The target is a VOC domain-containing protein from Peptoniphilus, or possibly one domain of it.

Target sequence: MTPLTMTLGVEDVQSALYFYGDLFPVEINERQEKEGEILSARLTLFHIPFELVRDPRGPLADNGGITFTVEVEEDHLETLYDDALERDALPLLEPCFSGDGTLKTALFLDPFGFKWALTATVRC

Starting nanobody, numbered sequentially along the chain: DVQLQESGGGLVQAGGSLRLSCAASGSTSSINNRGWWRQAPGKEREFVARIFAGGLIDLADSVKGRFTISIDSAENTLALQMNRLKPEDTAVYYCFARQGGDYWGQGTQVTVSS

Predicted structure:
């Protein structure tokens, strides 16, 4: 039994599925539709259960300091960050190195109001 | 890395049908989505159809109701069934996969004669 699911309220579930499905390897497990509109979806992202639910109030300005952090390969980090920005994400932190140079990090706010961090271990 | 090989292109009369196939090989376990783009002479490459892991389908408006995209996961083969073809569908069709980055096939020519 999986006692925890991450539920994200978004204005448009289909747009969110396209956004996350372009950036990450999501598996869409279940959808609820009405008149051709997806009202909710259950998906798996990196083995973590997520649910997207339609919330007509749209992206919330404040998600309480929650950041979803994804570890990626160094040579993919900048491309993934650029891809997010091309899909209407807002930059929060441009790709930069940690003080000791061992990590690369970038942050963006997705169009639905959620913060994402991309991290990579730096290789020579 | 993913390697993509298209097949099934050709010459067909308007109103006819074609089925394109794209075999994927290499490191295919993490493909975000895969699909088809096309490019007519002198035009920019345009989106046709894609399918996400888990089966969500996205179709360009110009092909809705006429084209169907599917995956045969046993053979790791992407297919595009194209029905009621129009001369405007004439283009080179490229298989596409998104897996951290973008991967493209070499393209297959589809020619629809009136």
């Amino acid at each position: 039994m999986t006692p925890l699911t991450m539920t994200l309220g978004v204005e448009d579930v289909q747009s969110a599925l396209y956004f996350y499905g372009d950036l990450f390897p999501v598996e869409i497990n279940e959808r609820q539709e009405k008149e051709g509109e997806i009202l909710s979806a259950r998906l798996t992202l990196f083995h973590i259960p997520f649910e997207l639910v339609r919330d007509p109030r749209g992206p919330l300005a404040d998600n309480g300091g929650i950041t979803f952090t994804v570890e990626v390969e160094e040579d993919h980090l900048e491309t993934l960050y650029d891809d997010a920005l091309e899909r209407d994400a807002l930059p929060l932190l441009e790709p930069c190195f940690s003080g000791d140079g061992t990590l690369k990090t970038a942050l963006f706010l997705d169009p639905f109001g959620f913060k994402w961090a991309l991290t990579a271990t730096v290789r020579c | 890395d993913v390697q993509l090989q298209e097949s099934g292109g050709g010459l067909v009369q308007a109103g006819g049908s074609l089925r394109l196939s794209c075999a994927a090989s290499g490191s295919t376990s993490s493909i975000n989505n895969r699909g088809w783009w096309r490019q007519a002479p002198g035009k920019e490459r345009e989106f046709v159809a894609r399918i996400f892991a888990g089966g969500l389908i996205d179709l360009a408006d110009s092909v809705k109701g006429r084209f169907t995209i599917s995956i045969d996961s046993a053979e790791n083969t992407l297919a595009l069934q194209m029905n009621r073809l129009k001369p405007e569908d004439t283009a080179v069709y490229y298989c596409f996969a998104r897996q951290g980055g973008d991967y493209w096939g070499q393209g297959t020519q589809v020619t629809v004669s009136s």

Nothing was measured in a lab, and all structures and outcomes are computed predictions.

Round 1 made the replacements A53S/D58K in CDR2, and the variant scored below the starting design, which remained the parent. The binder's Ala53 had only grazed the target's Val26, Glu27 and Ile28, while its Asp58 had rested against the target's Tyr18. The variant could not be placed on the target with confidence. Reversing the charge at position 58 was the bigger chemical change, but either replacement could have been responsible.

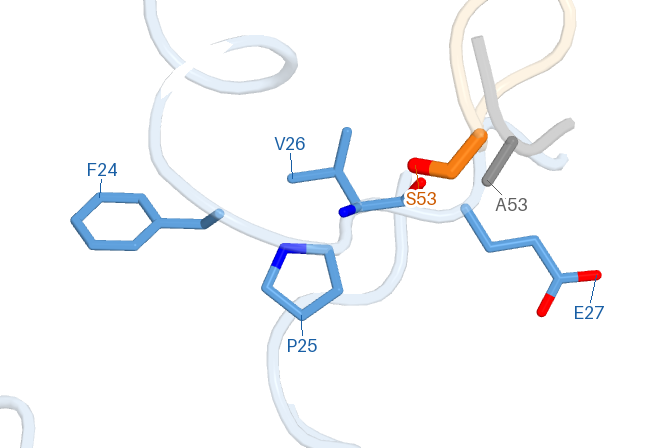
A53S laid onto the parent's pose near the target's Phe24, Pro25, Val26 and Glu27, with the old side chain gray, the new one orange and target residues blue. Dashes in these pictures mark polar contacts in a single prediction; the discussion ignores those that don't recur across predictions.

In round 2, F52I/G100S left predicted affinity about level, and the parent stayed. Ile52 in CDR2 covered the target's Tyr18 and Gly21 as phenylalanine had. In CDR3, Ser100 swapped glycine's faint contact with the target's Thr79 for equally faint ones with Glu73 and His76. Nearby contacts shuffled: the binder's Asn33, for example, now hydrogen-bonded to the backbone of the target's Asp22 instead of its side chain.

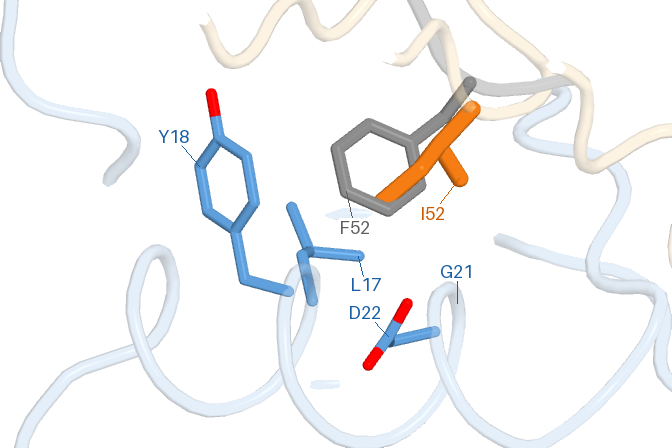
F52I with the target's Leu17, Tyr18, Gly21 and Asp22.

The predicted effect of N32R in round 3 was negative. Asn32 in CDR1 had hydrogen-bonded to the backbone of the target's Asp22 and Leu23, where a helix gives way to a loop, and had leaned on Phe24. With arginine there was no reliable model of the complex. A short amide is well suited to bonding with a nearby backbone, and the long, charged side chain probably could not do the same job.

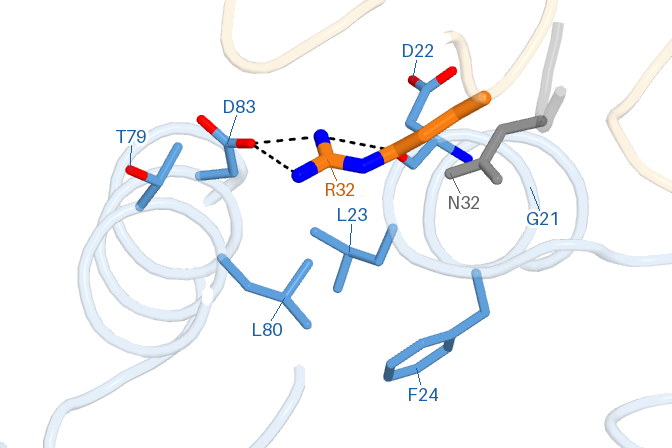
N32R with target residues including Asp22, Leu23, Phe24 and Asp83.

Round 4 tried A53N, which was predicted to boost binding. Where the binder's alanine had hardly reached the target, Asn53 hydrogen-bonded to the backbone of Val26 and lay against Glu27. Its own backbone also formed a hydrogen bond with that of the target's Ile28. This stretch of the target runs from a loop into a strand, and its available backbone groups seem to reward a polar partner. The variant became the parent.

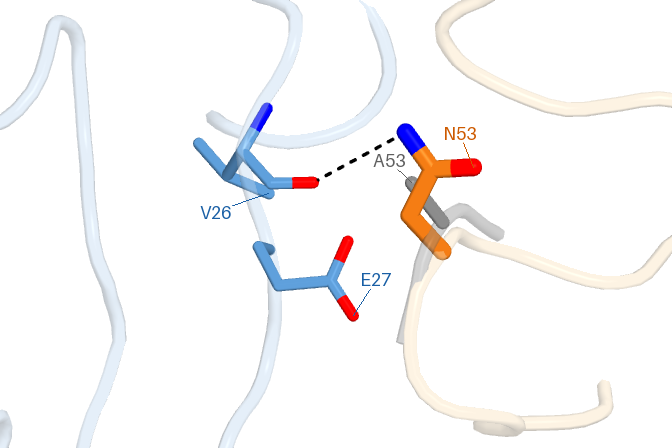
A53N beside the target's Val26 and Glu27.

With N32L/R98N in round 5, predicted affinity was far lower, and the binding pose became uncertain. Leucine lacked the amide through which the binder's Asn32 had bonded to the backbone of the target's Asp22. In CDR3, Arg98 had bonded to that same backbone and formed a salt bridge with the target's Asp83, which a short, neutral asparagine could not supply. Two polar anchors were removed at once, so their shares of the loss were unknown.

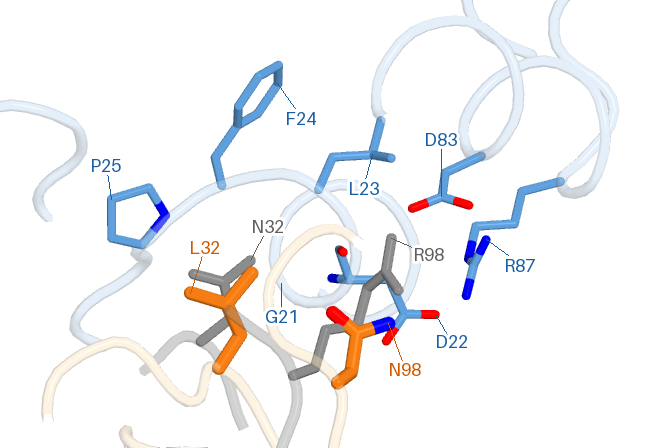
N32L/R98N with the target's Gly21 to Pro25, Asp83 and Arg87.

G101Y, in round 6, scored about even with the parent and was not kept. The binder's Gly101 in CDR3 had made no lasting contact. Tyrosine reached a target helix, lying against His76 and Thr79 and hydrogen-bonding to the backbone of Asp75. The contacts did not explain why these additions brought no gain.

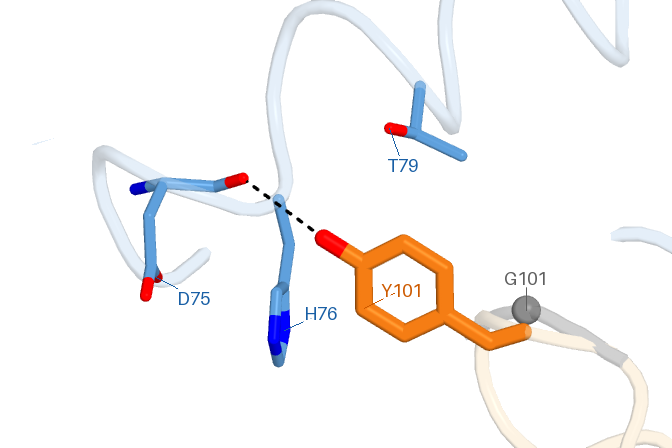
G101Y with the target's Asp75, His76 and Thr79.

Round 7 paired L56I/G100L, and the predicted effect was neutral, leaving the parent in place. Leu56 in CDR2 had spanned the target's Leu17 and Tyr18 on a helix and Ile28 and Arg31 on the strand side. Isoleucine held only the latter two. Meanwhile Leu100 settled against the target's His76 and Leu80, where glycine had offered almost nothing. A loss in one loop may have been offset by a gain in the other.

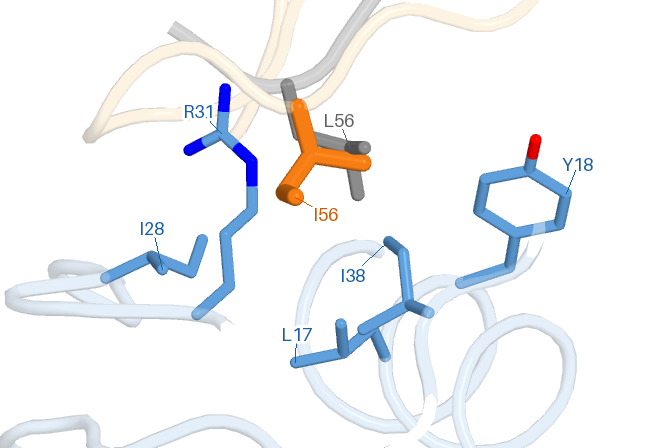
L56I among the target's Leu17, Tyr18, Ile28, Arg31 and Ile38.

In round 8, I57T/R98K scored above the parent. Ile57 in CDR2 had only brushed the target's Tyr18, whereas Thr57 hydrogen-bonded to it through its own backbone. Lys98 kept the salt bridge to the target's Asp83 but gave up arginine's contacts with Asp22, and it still sat near the like-charged Arg87. The binder's Ser30 also came to rest on the target's Pro25. The gain could not be assigned to either replacement, and both were carried forward.

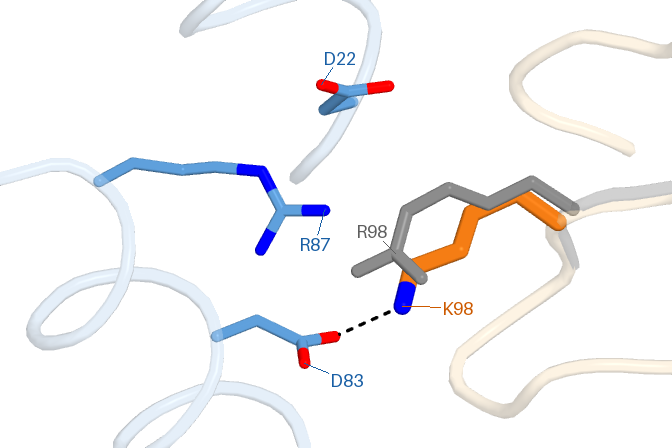
R98K with the target's Asp22, Asp83 and Arg87.

G54A/L56H followed in round 9 and was predicted to diminish binding sharply. The binder's Gly54 had lain just within reach of the target's Glu27, Ile28 and Arg31, and Leu56 had filled the largely hydrophobic patch beside it. No dependable pose emerged for the variant. A polar ring may have suited that patch poorly, or an added methyl group may have disturbed the CDR2 turn.

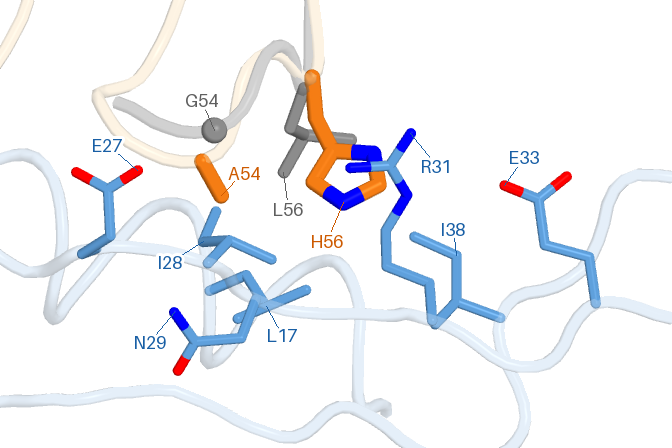
G54A/L56H laid onto the parent's pose, with target residues including Leu17, Glu27, Ile28 and Arg31.

Round 10 returned to G101Y, now on the parent carrying Thr57 and Lys98, and predicted affinity was essentially unchanged. In place of glycine's slight contact with the target's Thr79, tyrosine again lay on His76 and Thr79 and bonded to the backbone of Asp75. The binder's Lys98 also picked up a contact with the target's Asp22. The ring was accommodated without an evident advantage, and it was not adopted.

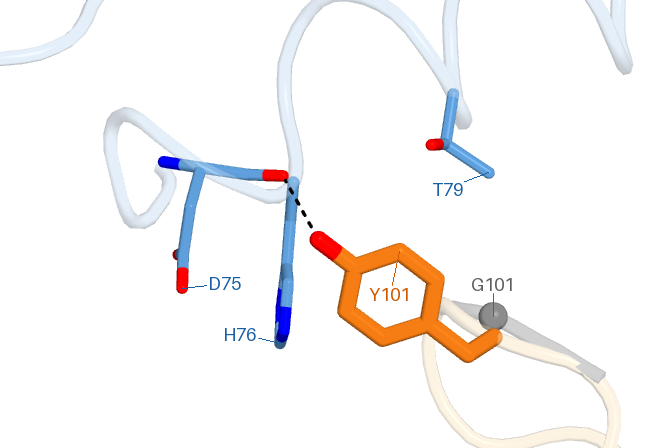
G101Y beside the target's Asp75, His76 and Thr79.

For F52L in round 11, the predicted effect was strongly negative. The binder's Phe52 had lain over the target's Tyr18 and Gly21, and the leucine variant had no well-defined pose. A glycine leaves a flat spot on a helix that a ring can cover well. Yet isoleucine had been tolerated here in round 2, alongside G100S and on an earlier parent, so the exact shape of the side chain may have mattered more than aromaticity.

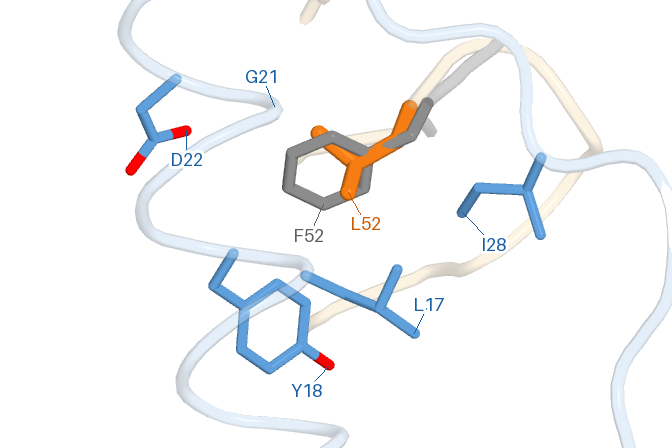
F52L with the target's Leu17, Tyr18, Gly21, Asp22 and Ile28.

L56R scored far below the parent in round 12, and the model could not settle on a binding position. The replacement put a charged group where the binder's leucine had nestled among the target's Leu17, Tyr18, Ile28 and Arg31. Burying a charge against hydrophobic residues is costly, and the positive charge of Arg31 probably made this spot less welcoming still.

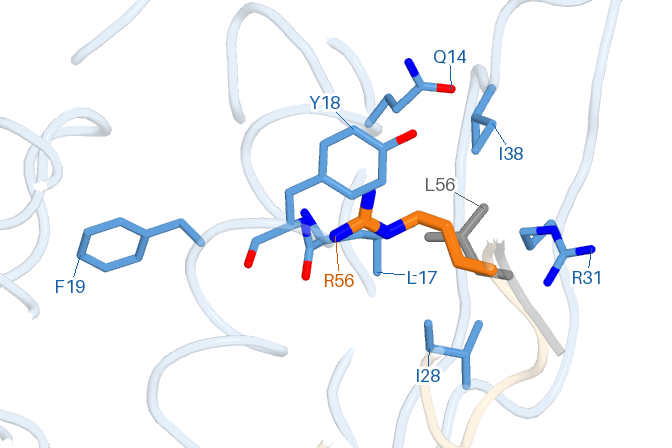
L56R laid onto the parent's pose, with target residues including Leu17, Tyr18, Ile28 and Arg31.

Round 13 combined G54N/K98M, and predicted affinity was much lower. Methionine resembles lysine in length but has no charge, so it could not maintain the salt bridge from the binder's position 98 to the target's Asp83. Asn54 added bulk where glycine had skimmed the target's strand. With no trustworthy pose and two replacements, the cause remained open.

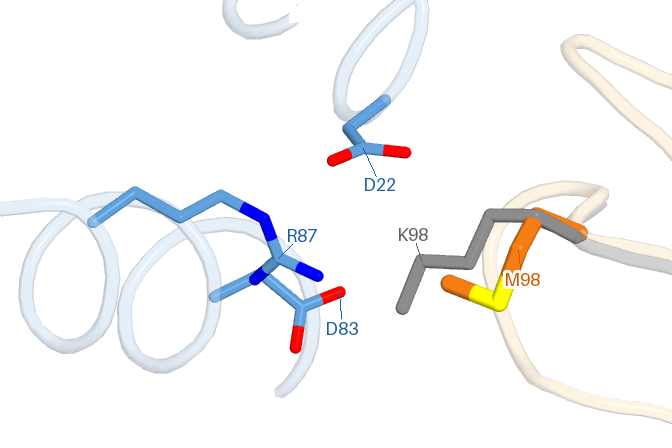
K98M laid onto the parent's pose, with the target's Asp22, Asp83 and Arg87.

In round 14, L56I alone was predicted to diminish binding greatly. As in round 7, isoleucine kept the target's Ile28 and Arg31 but lost Leu17 and Tyr18, and this time the binder's Ser30 also came away from the target's Pro25. Isoleucine branches closer to the backbone than leucine, which apparently kept it from bridging helix and strand. The milder result in round 7 could have reflected either the accompanying G100L or the different parent.

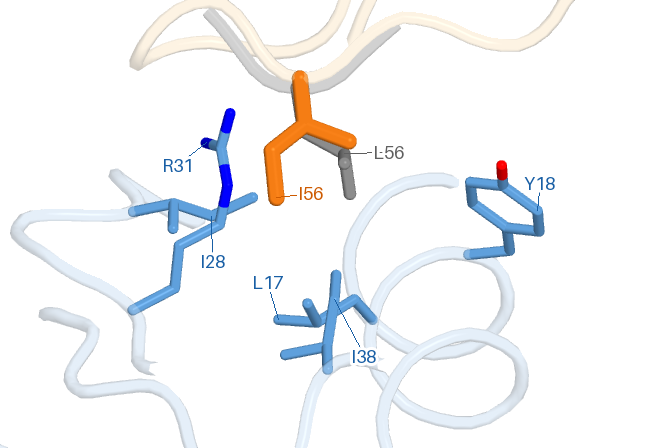
L56I with the target's Leu17, Tyr18, Ile28, Arg31 and Ile38.

G54H/L56I, in round 15, scored well below the parent, a large drop. The pose was too uncertain to show what became of the binder's contacts around the target's Ile28 and Arg31. Since L56I had been very costly by itself on this parent, the result said little about whether histidine could stand in for Gly54.

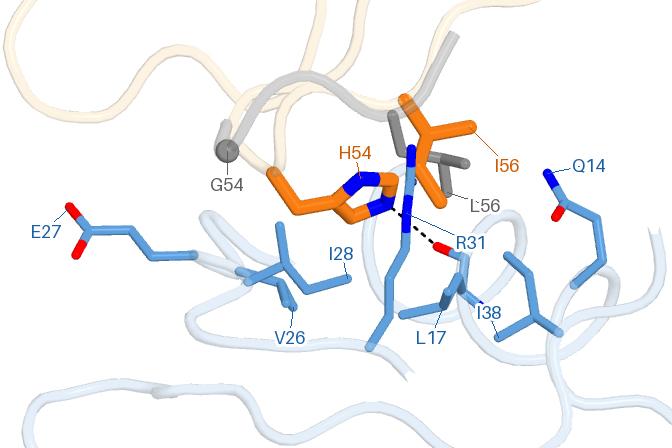
G54H/L56I with target residues including Leu17, Glu27, Ile28 and Arg31.

Round 16 introduced G100I/G101Y, and the predicted effect was positive. The two CDR3 glycines had made only glancing contact with the target helix, whereas Ile100 and Tyr101 both pressed against its His76 and Thr79. Tyrosine no longer bonded to the backbone of the target's Asp75. G101Y alone had made no difference on this parent, so the gain seemed to need Ile100, either for its own hydrophobic contact or as a partner to the ring. The pair entered the parent.

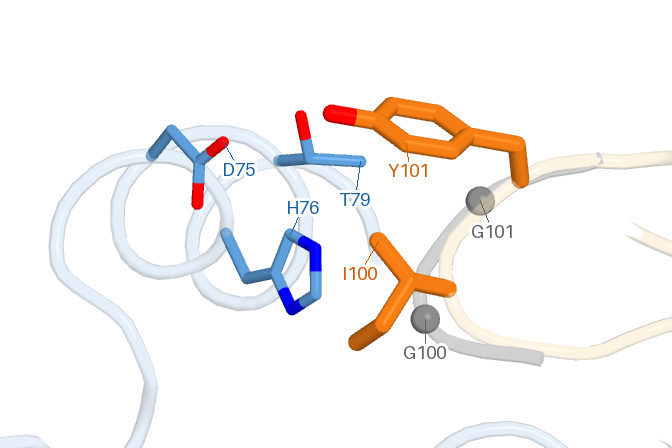
G100I/G101Y against the target's Asp75, His76 and Thr79.

With D58E/K98R in round 17, predicted affinity was lower. The binder's Glu58 rested on the target's Tyr18 much as aspartate had. Arg98 formed a salt bridge with the target's Asp22 in place of lysine's bridge to Asp83, and it remained near Arg87. Losing the link to Asp83 was a plausible cause, though the longer acid at position 58 could also have contributed. Neither replacement was kept.

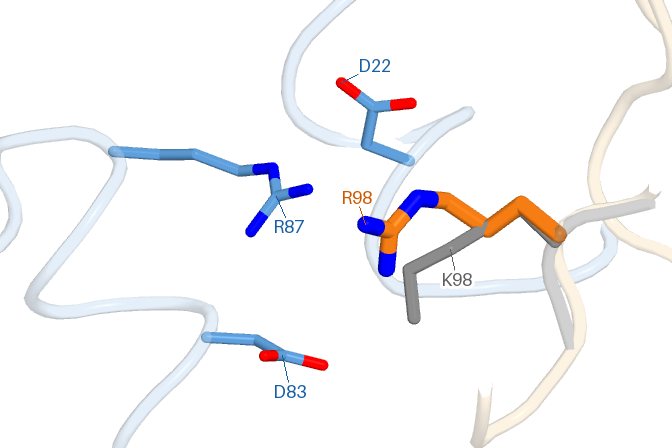
K98R with the target's Asp22, Asp83 and Arg87.

Q99A in round 18 scored on a par with the parent, which was retained. Neither glutamine nor alanine at this CDR3 position made sustained contact with the target, consistent with a side chain that contributed little to the interface.

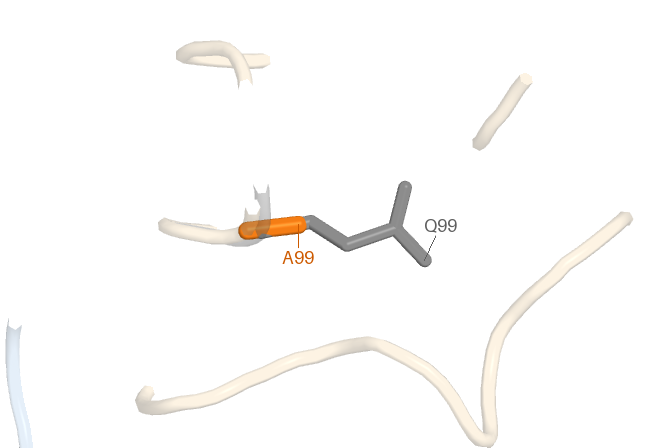
Q99A, with no target residue close enough to be drawn.

The best design was the one from round 16, carrying A53N/I57T/R98K/G100I/G101Y. It scored far above the starting nanobody, and its interface was predicted with moderate confidence.

Final sequence: DVQLQESGGGLVQAGGSLRLSCAASGSTSSINNRGWWRQAPGKEREFVARIFNGGLTDLADSVKGRFTISIDSAENTLALQMNRLKPEDTAVYYCFAKQIYDYWGQGTQVTVSS

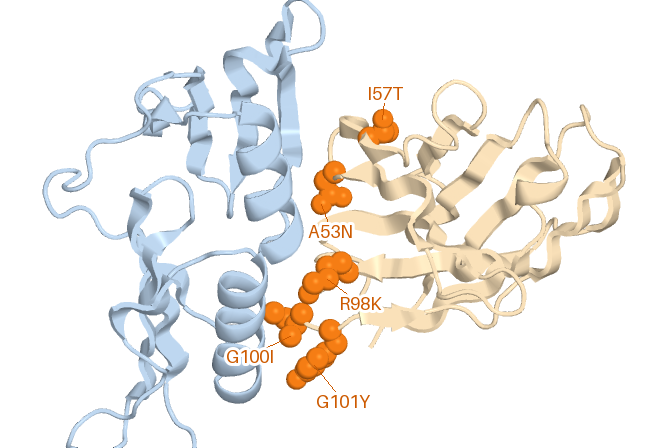
The whole final complex, with the target pale blue, the binder pale orange and the side chains that differ from the start as orange spheres.

Against this target, the predictions favored short polar side chains facing exposed backbone. The binder's Asn32 and Asn33 bonded to the target's Gly21 to Leu23, and Asn53 secured the stretch from Val26 to Ile28. Around the target's Leu17, Tyr18, Gly21 and Ile28, they favored closely fitting hydrophobic groups, namely Phe52 and Leu56, with Asp58 alongside on Tyr18. Positive charges met the target's two aspartates, Arg50 pairing with Asp22 and Lys98 with Asp83. Ile100 and Tyr101 together covered the target's His76 and Thr79, while position 99 appeared free to vary.

The predictions disfavored arginine at the binder's position 32, leucine at 52, and arginine or isoleucine alone at 56. Variants that changed Gly54 or Asp58, or removed the charge at 98, also fared poorly, although each carried a second replacement, so keeping those features is a precaution more than an established requirement.